# Design review: a minibinder against DNA polymerase III polC-type

The target was DNA polymerase III polC-type.

Target sequence: MNFIAMDFETANHYPESACSLALVMVRNNKIVDRFYTVINPQMPFDASNIEVHQITAEDVKTAPTMAEVWPKIKDLYQPGMLVAAHNARFDTSVMRQSLARYNIQEPHYLVIDTLATSKIFEPDLPNHKLDTVSDALNVELWHHHNALSDSEACAGILINQNKEFGDEAIKNLIYQI

Starting minibinder: MSASDFTPEQLAALDEYLKRVGRSPPDYTHVREEPGGHLVVESPYSVFYLTIPEDDPVARLLR

Computed backbone of the complex, before any changes:
């Protein structure tokens, strides 16, 4: 299976406040590439968000905006591209809203939500948080940048599910943006 | 490490590989190899971690 896993961190409660992005690229059920960037959200940082991801306003004050990041990654977001995220409603909302801030039209792409897949394929877990599902599937967490570790965990979950349940079971859970 | 481990010819081959696979890291500052076979392409605010397939012509150049 070929796909990308994405994870955003946000500066505050607003979805347009993306302050980092991680992408994990999977080809033939193998992770082949990883990308991480910090983003200047041009918005304030909440202390609770900083406590989770350790990114501060100072860290990003001269970083590229989402408008400056987008040209570097936009070719990955094509109508036939499968994009995975854990709780994909969050990450797709962050993508849409962060681009809309700069009058950039939302891309069209295929989505799979590993929160939704884990509720179907691993129904007997105490919860379906990323760390719980990744532990249950023995997916190794990479401890570089928080977003990159989360993207790699998401990719590992989907790879394991595809190997166990096959392409048809996975295909039924894909939707379009 | 402040200096690239790669020659200008190797960096040009890496640029072509990145374009061919749909990655465009426009302004990386250096390239290095990490344990586990990852190629690291860094810029001031971003990083790529790459695994170039052994059968790709670029893998032979970067050896």
């Amino acid at each position: 299976m070929n796909f990308i896993a994405m994870d955003f961190e946000t500066a505050n409660h607003y979805p347009e406040s993306a302050c980092s992005l991680a992408l994990v690229m999977v080809r033939n059920n193998k992770i082949v590439d990883r990308f991480y960037t910090v983003i200047n959200p041009q918005m304030p940082f909440d202390a609770s968000n900083i406590e989770v991801h350790q990114i501060t306003a100072e860290d990003v004050k001269t970083a590229p905006t989402m408008a400056e990041v987008w040209p570097k990654i936009k070719d990955l977001y094509q109508p036939g591209m499968l994009v995975a995220a854990h709780n994909a409603r969050f990450d797709t909302s962050v993508m849409r809203q962060s681009l809309a801030r700069y009058n950039i039209q939302e891309p069209h792409y295929l989505v799979i939500d590993t929160l939704a897949t884990s509720k179907i394929f691993e129904p007997d877990l105490p919860n379906h948080k990323l760390d719980t599902v990744s532990d249950a599937l023995n997916v190794e967490l990479w401890h570089h940048h928080n977003a990159l570790s989360d993207s790699e965990a998401c990719a590992g979950i989907l790879i394991n599910q595809n190997k166990e349940f096959g392409d048809e079971a996975i295909k039924n859970l894909i939707y379009q943006i | 490490m402040s200096a690239s481990d790669f020659t200008p010819e190797q960096l040009a081959a890496l640029d072509e590989y990145l374009k061919r696979v749909g990655r465009s890291p426009p302004d990386y500052t250096h390239v290095r190899e990490e344990p586990g076979g990852h190629l690291v392409v860094e810029s001031p605010y971003s990083v790529f971690y790459l695994t170039i397939p052994e059968d790709d012509p670029v893998a032979r150049l970067l050896r």

All structures and binding effects described here were computed rather than measured.

## 1. Y45H

The first mutant carried Y45H, in a binder loop. The starting design could not be placed reliably on the target, so what Y45 touched was unknown. Relative to that design, Y45H gave a roughly equivalent predicted binder. Its placement was also uncertain, leaving no contacts to interpret, and the starting design was retained.

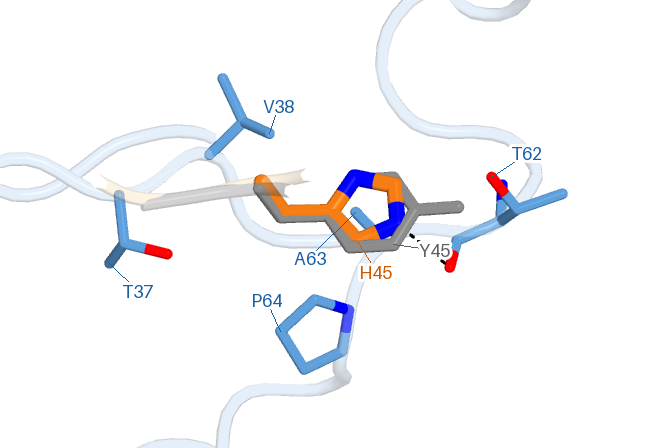
Y45H near target T37, V38, T62, A63 and P64, with the old side chain in gray, the new one in orange and target residues in blue. Here and below, any dashes link polar atoms that lie close in one sampled model; a bond that most other predictions lack is treated as absent in the text.

## 2. P35D/H38D/Y45D

Aspartates replaced the binder's loop residues P35 and Y45 and its second-strand H38, none of which had assignable contacts. Set against the starting design, the mutant's predicted affinity came out behind. It still lacked a dependable binding mode, so the structure offered no explanation, and all three substitutions were dropped.

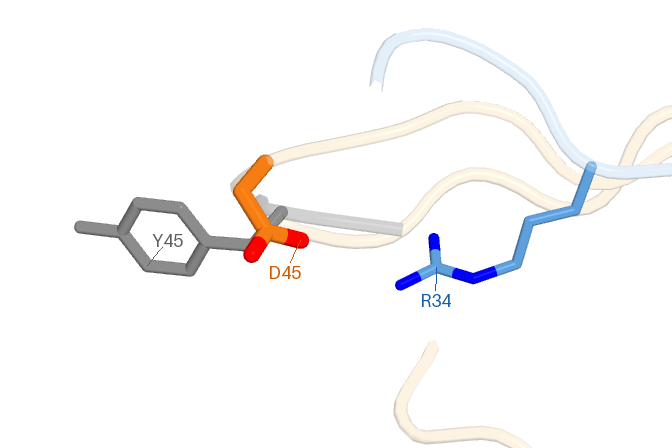
Y45D near target R34, with the old binder laid onto the mutant's pose.

## 3. S24A/E34I

This mutant made two binder positions less polar, S24 in a loop and E34 in the first strand. Neither had a known partner on the target. With S24A/E34I, the binder was predicted to bind less tightly than the starting design. Its position remained unresolved, as did the cause of the loss, and the pair was discarded.

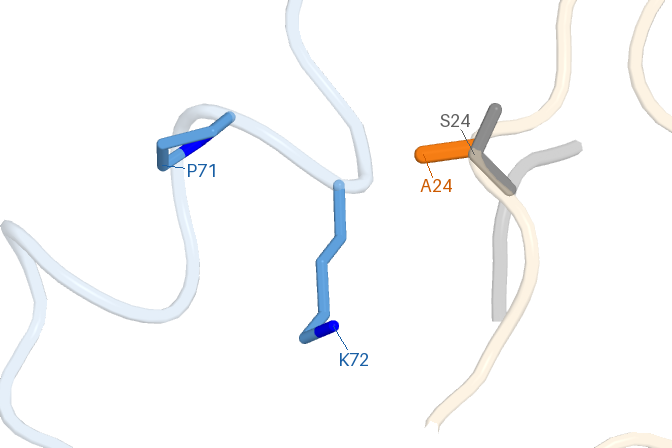
S24A near target P71 and K72.

## 4. F48N

F48N exchanged an aromatic ring in the binder's third strand, whose contacts were unknown, for a small polar amide. Relative to the starting design, it made a better predicted binder.

The complex now had a well-defined arrangement, with binder N48 resting against target F35. One possible reason is that the bulkier phenylalanine had kept the strand from settling against the target, although there was no reliable earlier structure to confirm this. The F48N mutant became the best design so far.

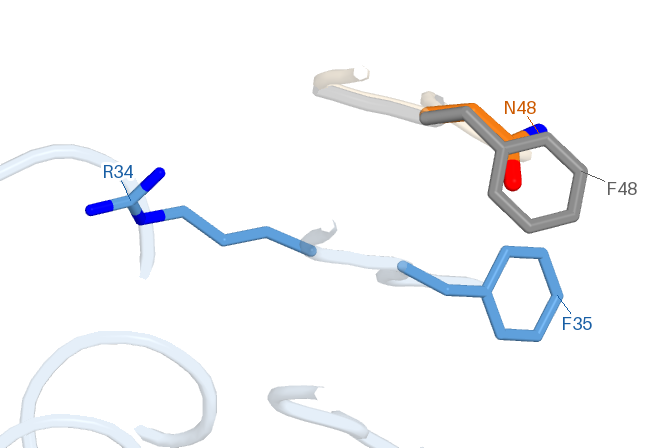
F48N beside target R34 and F35.

## 5. P25F

P25F replaced a binder loop proline that made no consistent contact with the target. The mutant's computed affinity came out ahead of the best design so far.

The new F25 lay against target K72, whose long aliphatic stem can support an aromatic ring. Elsewhere, binder Y45 gained contact with target V38 and hydrogen bonds to the side chain and backbone of target T62, while binder Y17 lost its hydrogen bond to target D33. The benefit may have come from the ring itself or from a wider adjustment once the proline was gone. P25F was carried forward.

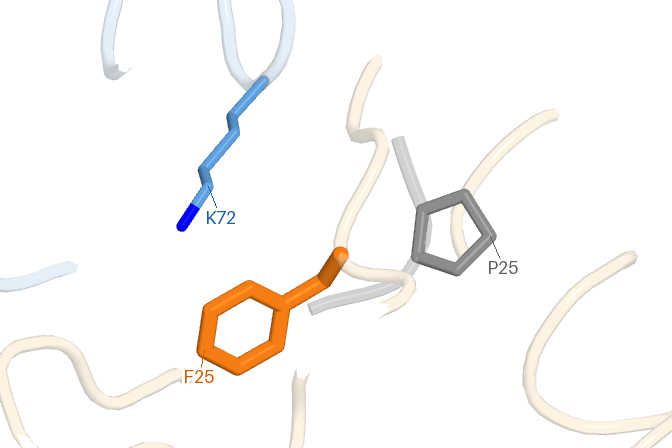
P25F beside target K72.

## 6. V47R/T51N

Before these substitutions, V47 in the binder's third strand touched target Y36 and shared a backbone hydrogen bond with it. Binder T51, in the following loop, touched target V32 and hydrogen-bonded to its backbone and to target D33. With V47R/T51N, the binder was predicted to hold the target more tightly than the best design so far.

R47 preserved the backbone bond to Y36 but not the packing, N51 only grazed V32, and binder Y45 lost its bond to the backbone of target T62. These losses did not explain the improvement, and this mutant alone could not assign it to either substitution. Both were kept.

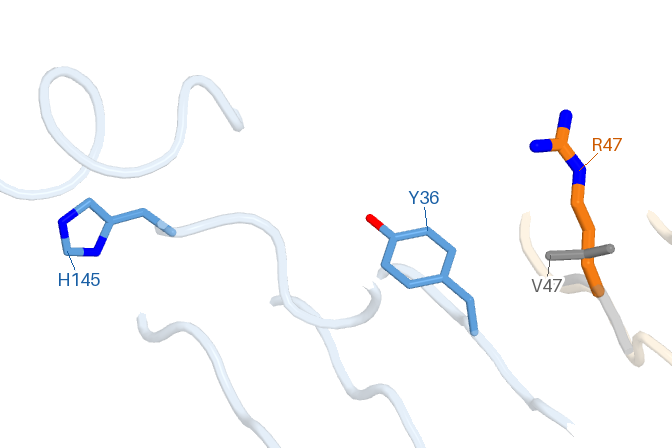
V47R near target Y36 and H145.

## 7. Y49M

Y49M altered the binder's third strand, where Y49 paired with the backbone of target R34 and lay against target R34 and L148. Relative to the best design so far, it made a far poorer predicted binder.

The mutant could no longer be placed with confidence. A flexible methionine probably could not replace the broad, rigid ring between the arginine stem and the leucine, suggesting that hydrophobicity alone was not enough here. Y49 stayed.

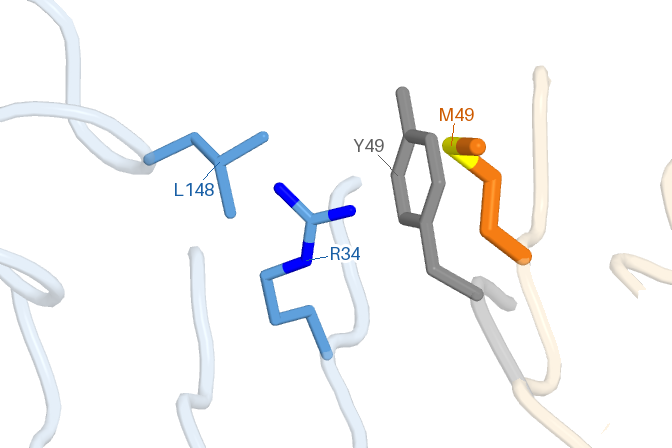
Y49M near target R34 and L148, with the mutant laid onto the earlier design's pose.

## 8. Y45H/R47L

This pair changed two binder residues along the target's strand. Y45 touched target V38, T62, A63 and P64 and hydrogen-bonded to T37, V38 and T62, while R47 paired with the backbone of target Y36. The mutant's predicted affinity fell behind that of the best design so far.

H45 and L47 preserved those contacts, H45 added a bond to the T62 backbone, and binder F25 reached target F35 and I73. Nothing in the contacts accounted for the decline. Losing the arginine's charge was one possibility, but the substitutions were not separated here, and the pair was set aside.

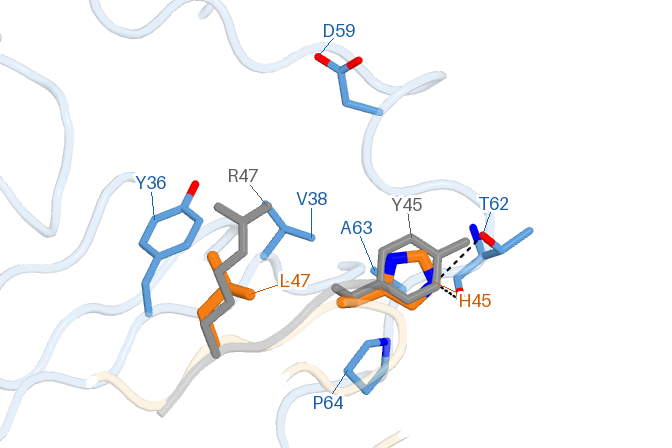
Y45H/R47L near target Y36, V38, D59, T62, A63 and P64.

## 9. D27S/Y45T/Y49K

Three interface residues of the binder changed together. Loop residue D27 had formed a salt bridge with target K72, Y45 had covered target V38 and the T62 to P64 loop, and Y49 had rested on target R34 and L148. With D27S/Y45T/Y49K, the binder was expected to bind far less tightly than the best design so far.

No reliable complex emerged, and the mutant was dropped. Given the Y49M result, removing the Y49 ring may have been enough, so the cost of the other two substitutions remained unknown.

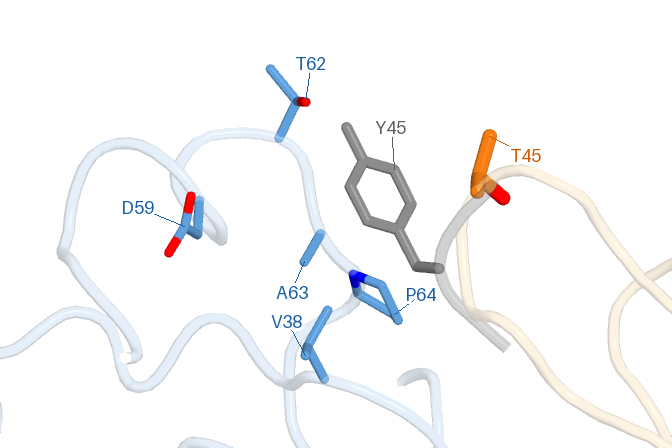
Y45T near target V38, T62, A63 and P64, with the mutant laid onto the earlier design's pose.

## 10. R23Y/Y45E/R47K

Binder loop residue R23 had lain against target M25 and L76 and formed a salt bridge with target D33. Binder Y45 had occupied the site around target P64, and R47 had paired with target Y36. Relative to the best design so far, R23Y/Y45E/R47K made a much poorer predicted binder.

The binding mode became uncertain again. A charged glutamate may have been ill suited to the largely nonpolar patch under position 45, but any of the three substitutions could have contributed. None was kept.

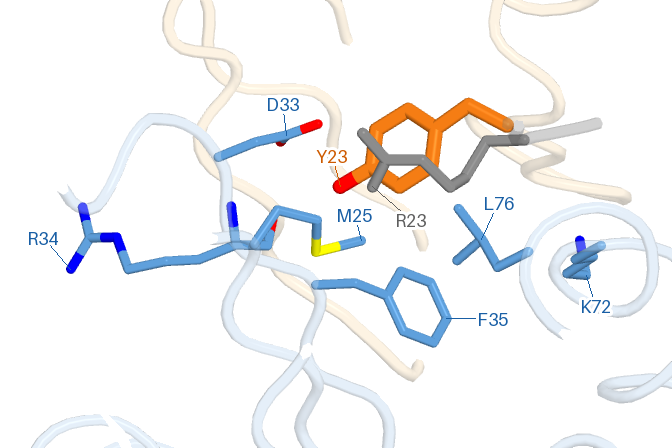
R23Y near target M25, D33, F35 and L76, with the mutant laid onto the earlier design's pose.

## 11. F6Y/R23F/Y45H

All three substitutions fell in binder loops. F6 had no persistent target contact, R23 met target M25, L76 and D33, and Y45 sat on target V38 and the T62 to P64 loop. Set against the best design so far, the mutant's modelled affinity came out ahead.

F23 gave up the salt bridge and nestled among target M25, F35, I73 and L76. H45 kept the tyrosine's contacts and added a hydrogen bond to the T62 backbone, while Y6 found no steady partner. Binder Y17 now touched and hydrogen-bonded to target D33, and binder N51 settled against target V32, though binder F25 left target K72.

Filling a hydrophobic patch between the target's sheet and helix with F23 was the most plausible reason, but no mutant tested R23F alone. All three substitutions were carried forward.

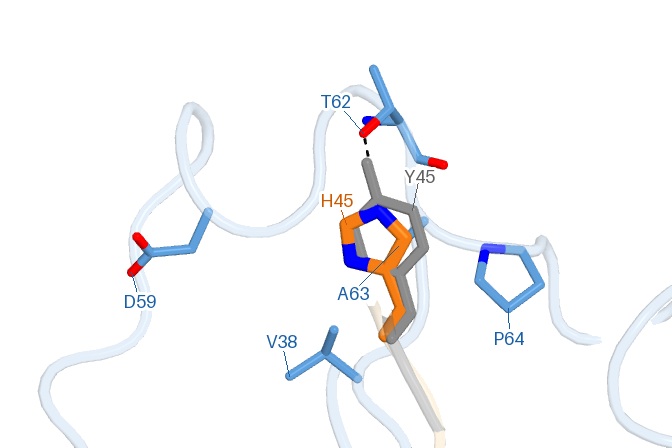
Y45H beside target V38, D59, T62, A63 and P64.

## 12. S46A

S46A removed the hydroxyl from a third-strand binder serine that hydrogen-bonded to target T37. With it, the binder was predicted to bind less tightly than the best design so far.

A46 still touched T37 but made no hydrogen bond, and binder S24 gained contact with target K72. The polar pairing of serine with threonine was probably worth more than simple packing, and S46 was retained.

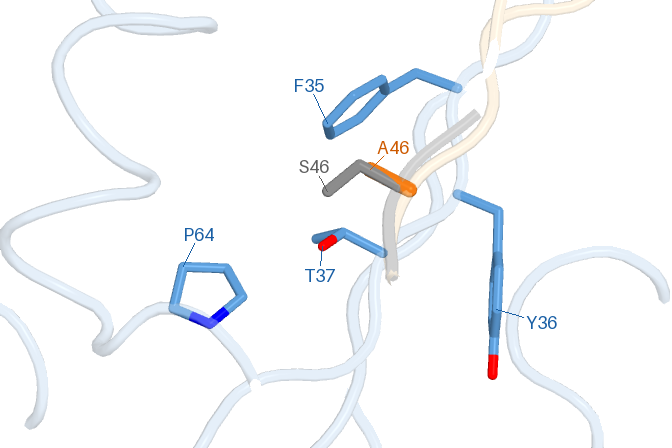
S46A near target F35, Y36, T37 and P64.

## 13. Y17H

Y17H changed a residue in the binder's first helix that touched and hydrogen-bonded to target D33. Relative to the best design so far, it made an essentially equivalent predicted binder.

H17 kept the hydrogen bond but lost the packing, while binder V21 closed in on D33 and binder S24 on target K72. Either polar ring seemed able to serve the aspartate. With no clear gain, Y17 stayed.

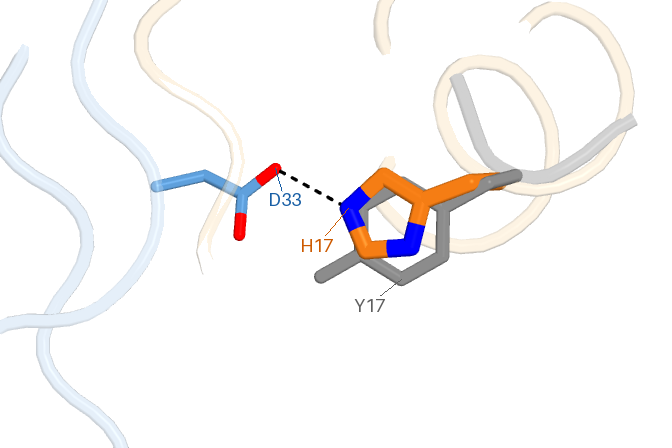
Y17H beside target D33.

## 14. Y17I/Y49A

This mutant removed two binder tyrosines: Y17, the partner of target D33, and Y49, which lay across target R34 and L148. Its predicted affinity came out far behind the best design so far.

The binder lost its defined position on the target, and the pair was rejected. Isoleucine's side chain cannot hydrogen-bond to an aspartate, but Y49A was the likelier cause, since the other mutants lacking Y49 had fared similarly.

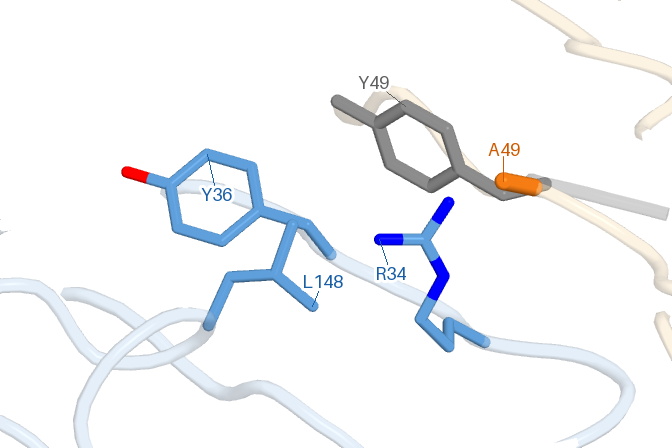
Y49A near target R34, Y36 and L148, with the mutant laid onto the earlier design's pose.

## 15. F23Y

F23Y added a hydroxyl to the binder ring seated among target M25, F35, I73 and L76. With this substitution, computed binding was weaker than for the best design so far.

Y23 touched the same residues, while binder L50 gained contact with target D33 and binder N51 a backbone hydrogen bond with target V32. The likely penalty was the cost of taking a hydroxyl out of water and into nonpolar surroundings. F23 was kept.

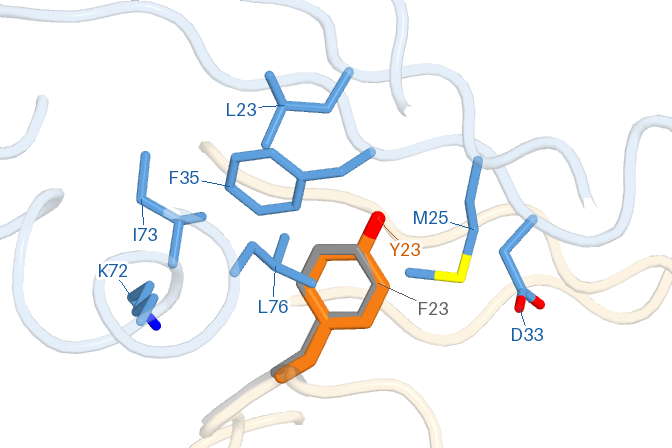
F23Y among target L23, M25, F35, I73 and L76.

## 16. R47V

R47V restored the starting residue in the binder's third strand. By this stage R47 both lay against target Y36 and paired with its backbone. Relative to the best design so far, the reversion made a poorer predicted binder.

V47 kept both interactions. Binder F25 and S46 gained contacts with target K72 and F35, respectively, and binder H38 hydrogen-bonded to target R34, so the contacts did not explain the loss. Arginine's long, charged side chain may suit the Y36 ring better than an aliphatic one, which would also fit the Y45H/R47L result. R47 stayed.

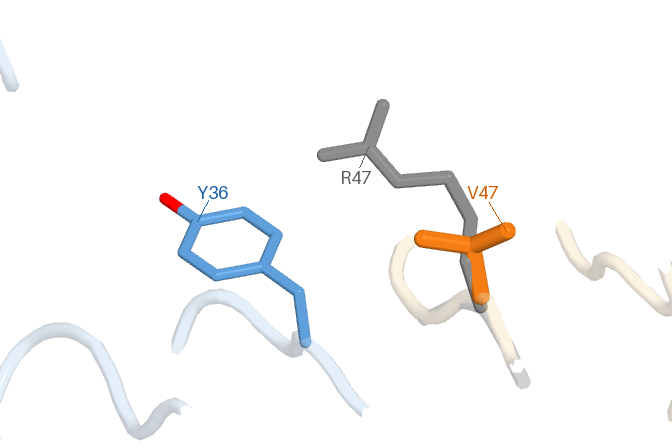
R47V beside target Y36.

## 17. V21W/F23V

This pair moved aromatic bulk from the binder's loop to its first helix. V21 had only brushed target M25, D33 and L76, whereas F23 had engaged target M25, F35, I73 and L76. The mutant's modelled affinity trailed the best design so far.

W21 spread over target M25, D33, R34 and L76, but V23 reached only F35. Binder S24 also gained contact with target K72, and binder S46 with target F35 and T37. The tryptophan apparently could not stand in for a ring at position 23, perhaps because neither new residue reached I73. The pair was dropped.

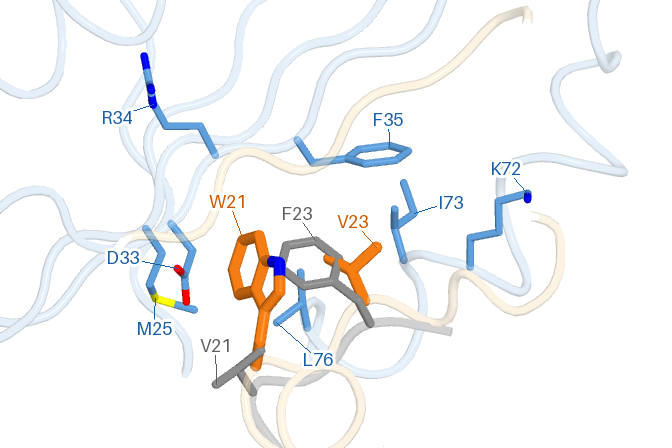
V21W/F23V near target M25, D33, R34, F35, I73 and L76.

## 18. L50Y

L50Y enlarged a third-strand binder residue that made only glancing contact with target D33. With it, the binder was predicted to bind far less tightly than the best design so far.

The mutant had no trustworthy placement from which to read a cause. Tyrosine may have crowded the paired strands or disturbed the binder's own fold. L50 was retained.

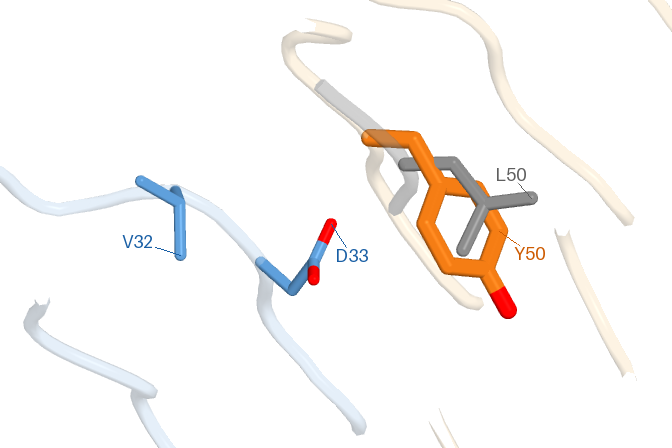
L50Y near target V32 and D33.

## The final design

The best design overall was mutant 11, which carried F6Y/R23F/P25F/Y45H/V47R/F48N/T51N relative to the start. It was predicted to bind far better than the starting design, through a confidently modelled interface.

Final sequence: MSASDYTPEQLAALDEYLKRVGFSFPDYTHVREEPGGHLVVESPHSRNYLNIPEDDPVARLLR

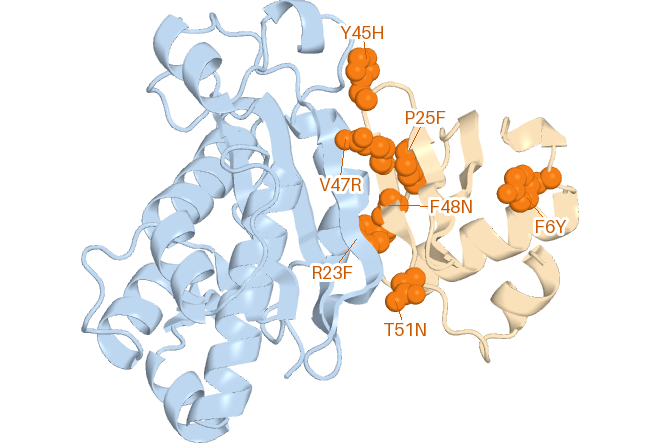
The final complex, with the target in pale blue, the binder in pale orange and side chains that differ from the start as orange spheres.

## What the predictions favored

The predictions favored a binder strand paired with the target's own, with backbone hydrogen bonds from binder positions 45, 47 and 49 to target V38, Y36 and R34. Along it, they preferred tyrosine at 49 against target R34 and L148, asparagine over phenylalanine at 48, arginine over valine at 47, and a serine hydroxyl at 46 for target T37. Histidine and tyrosine both fitted position 45, against the target's T62 to P64 loop.

Beside the strand, they favored phenylalanine at binder position 23 for the hydrophobic patch of target M25, F35, I73 and L76. Either tyrosine or histidine at 17 supplied a hydrogen bond to target D33. Binder S24 and D27 held target K72 through a backbone bond and a salt bridge, although neither was changed alone.

The substitutions to avoid, on these predictions, were above all replacing binder Y49 or putting tyrosine at 50. Adding a hydroxyl at 23, removing one at 46, and shifting the aromatic ring from 23 to 21 were also unfavorable, even though each brought new contacts.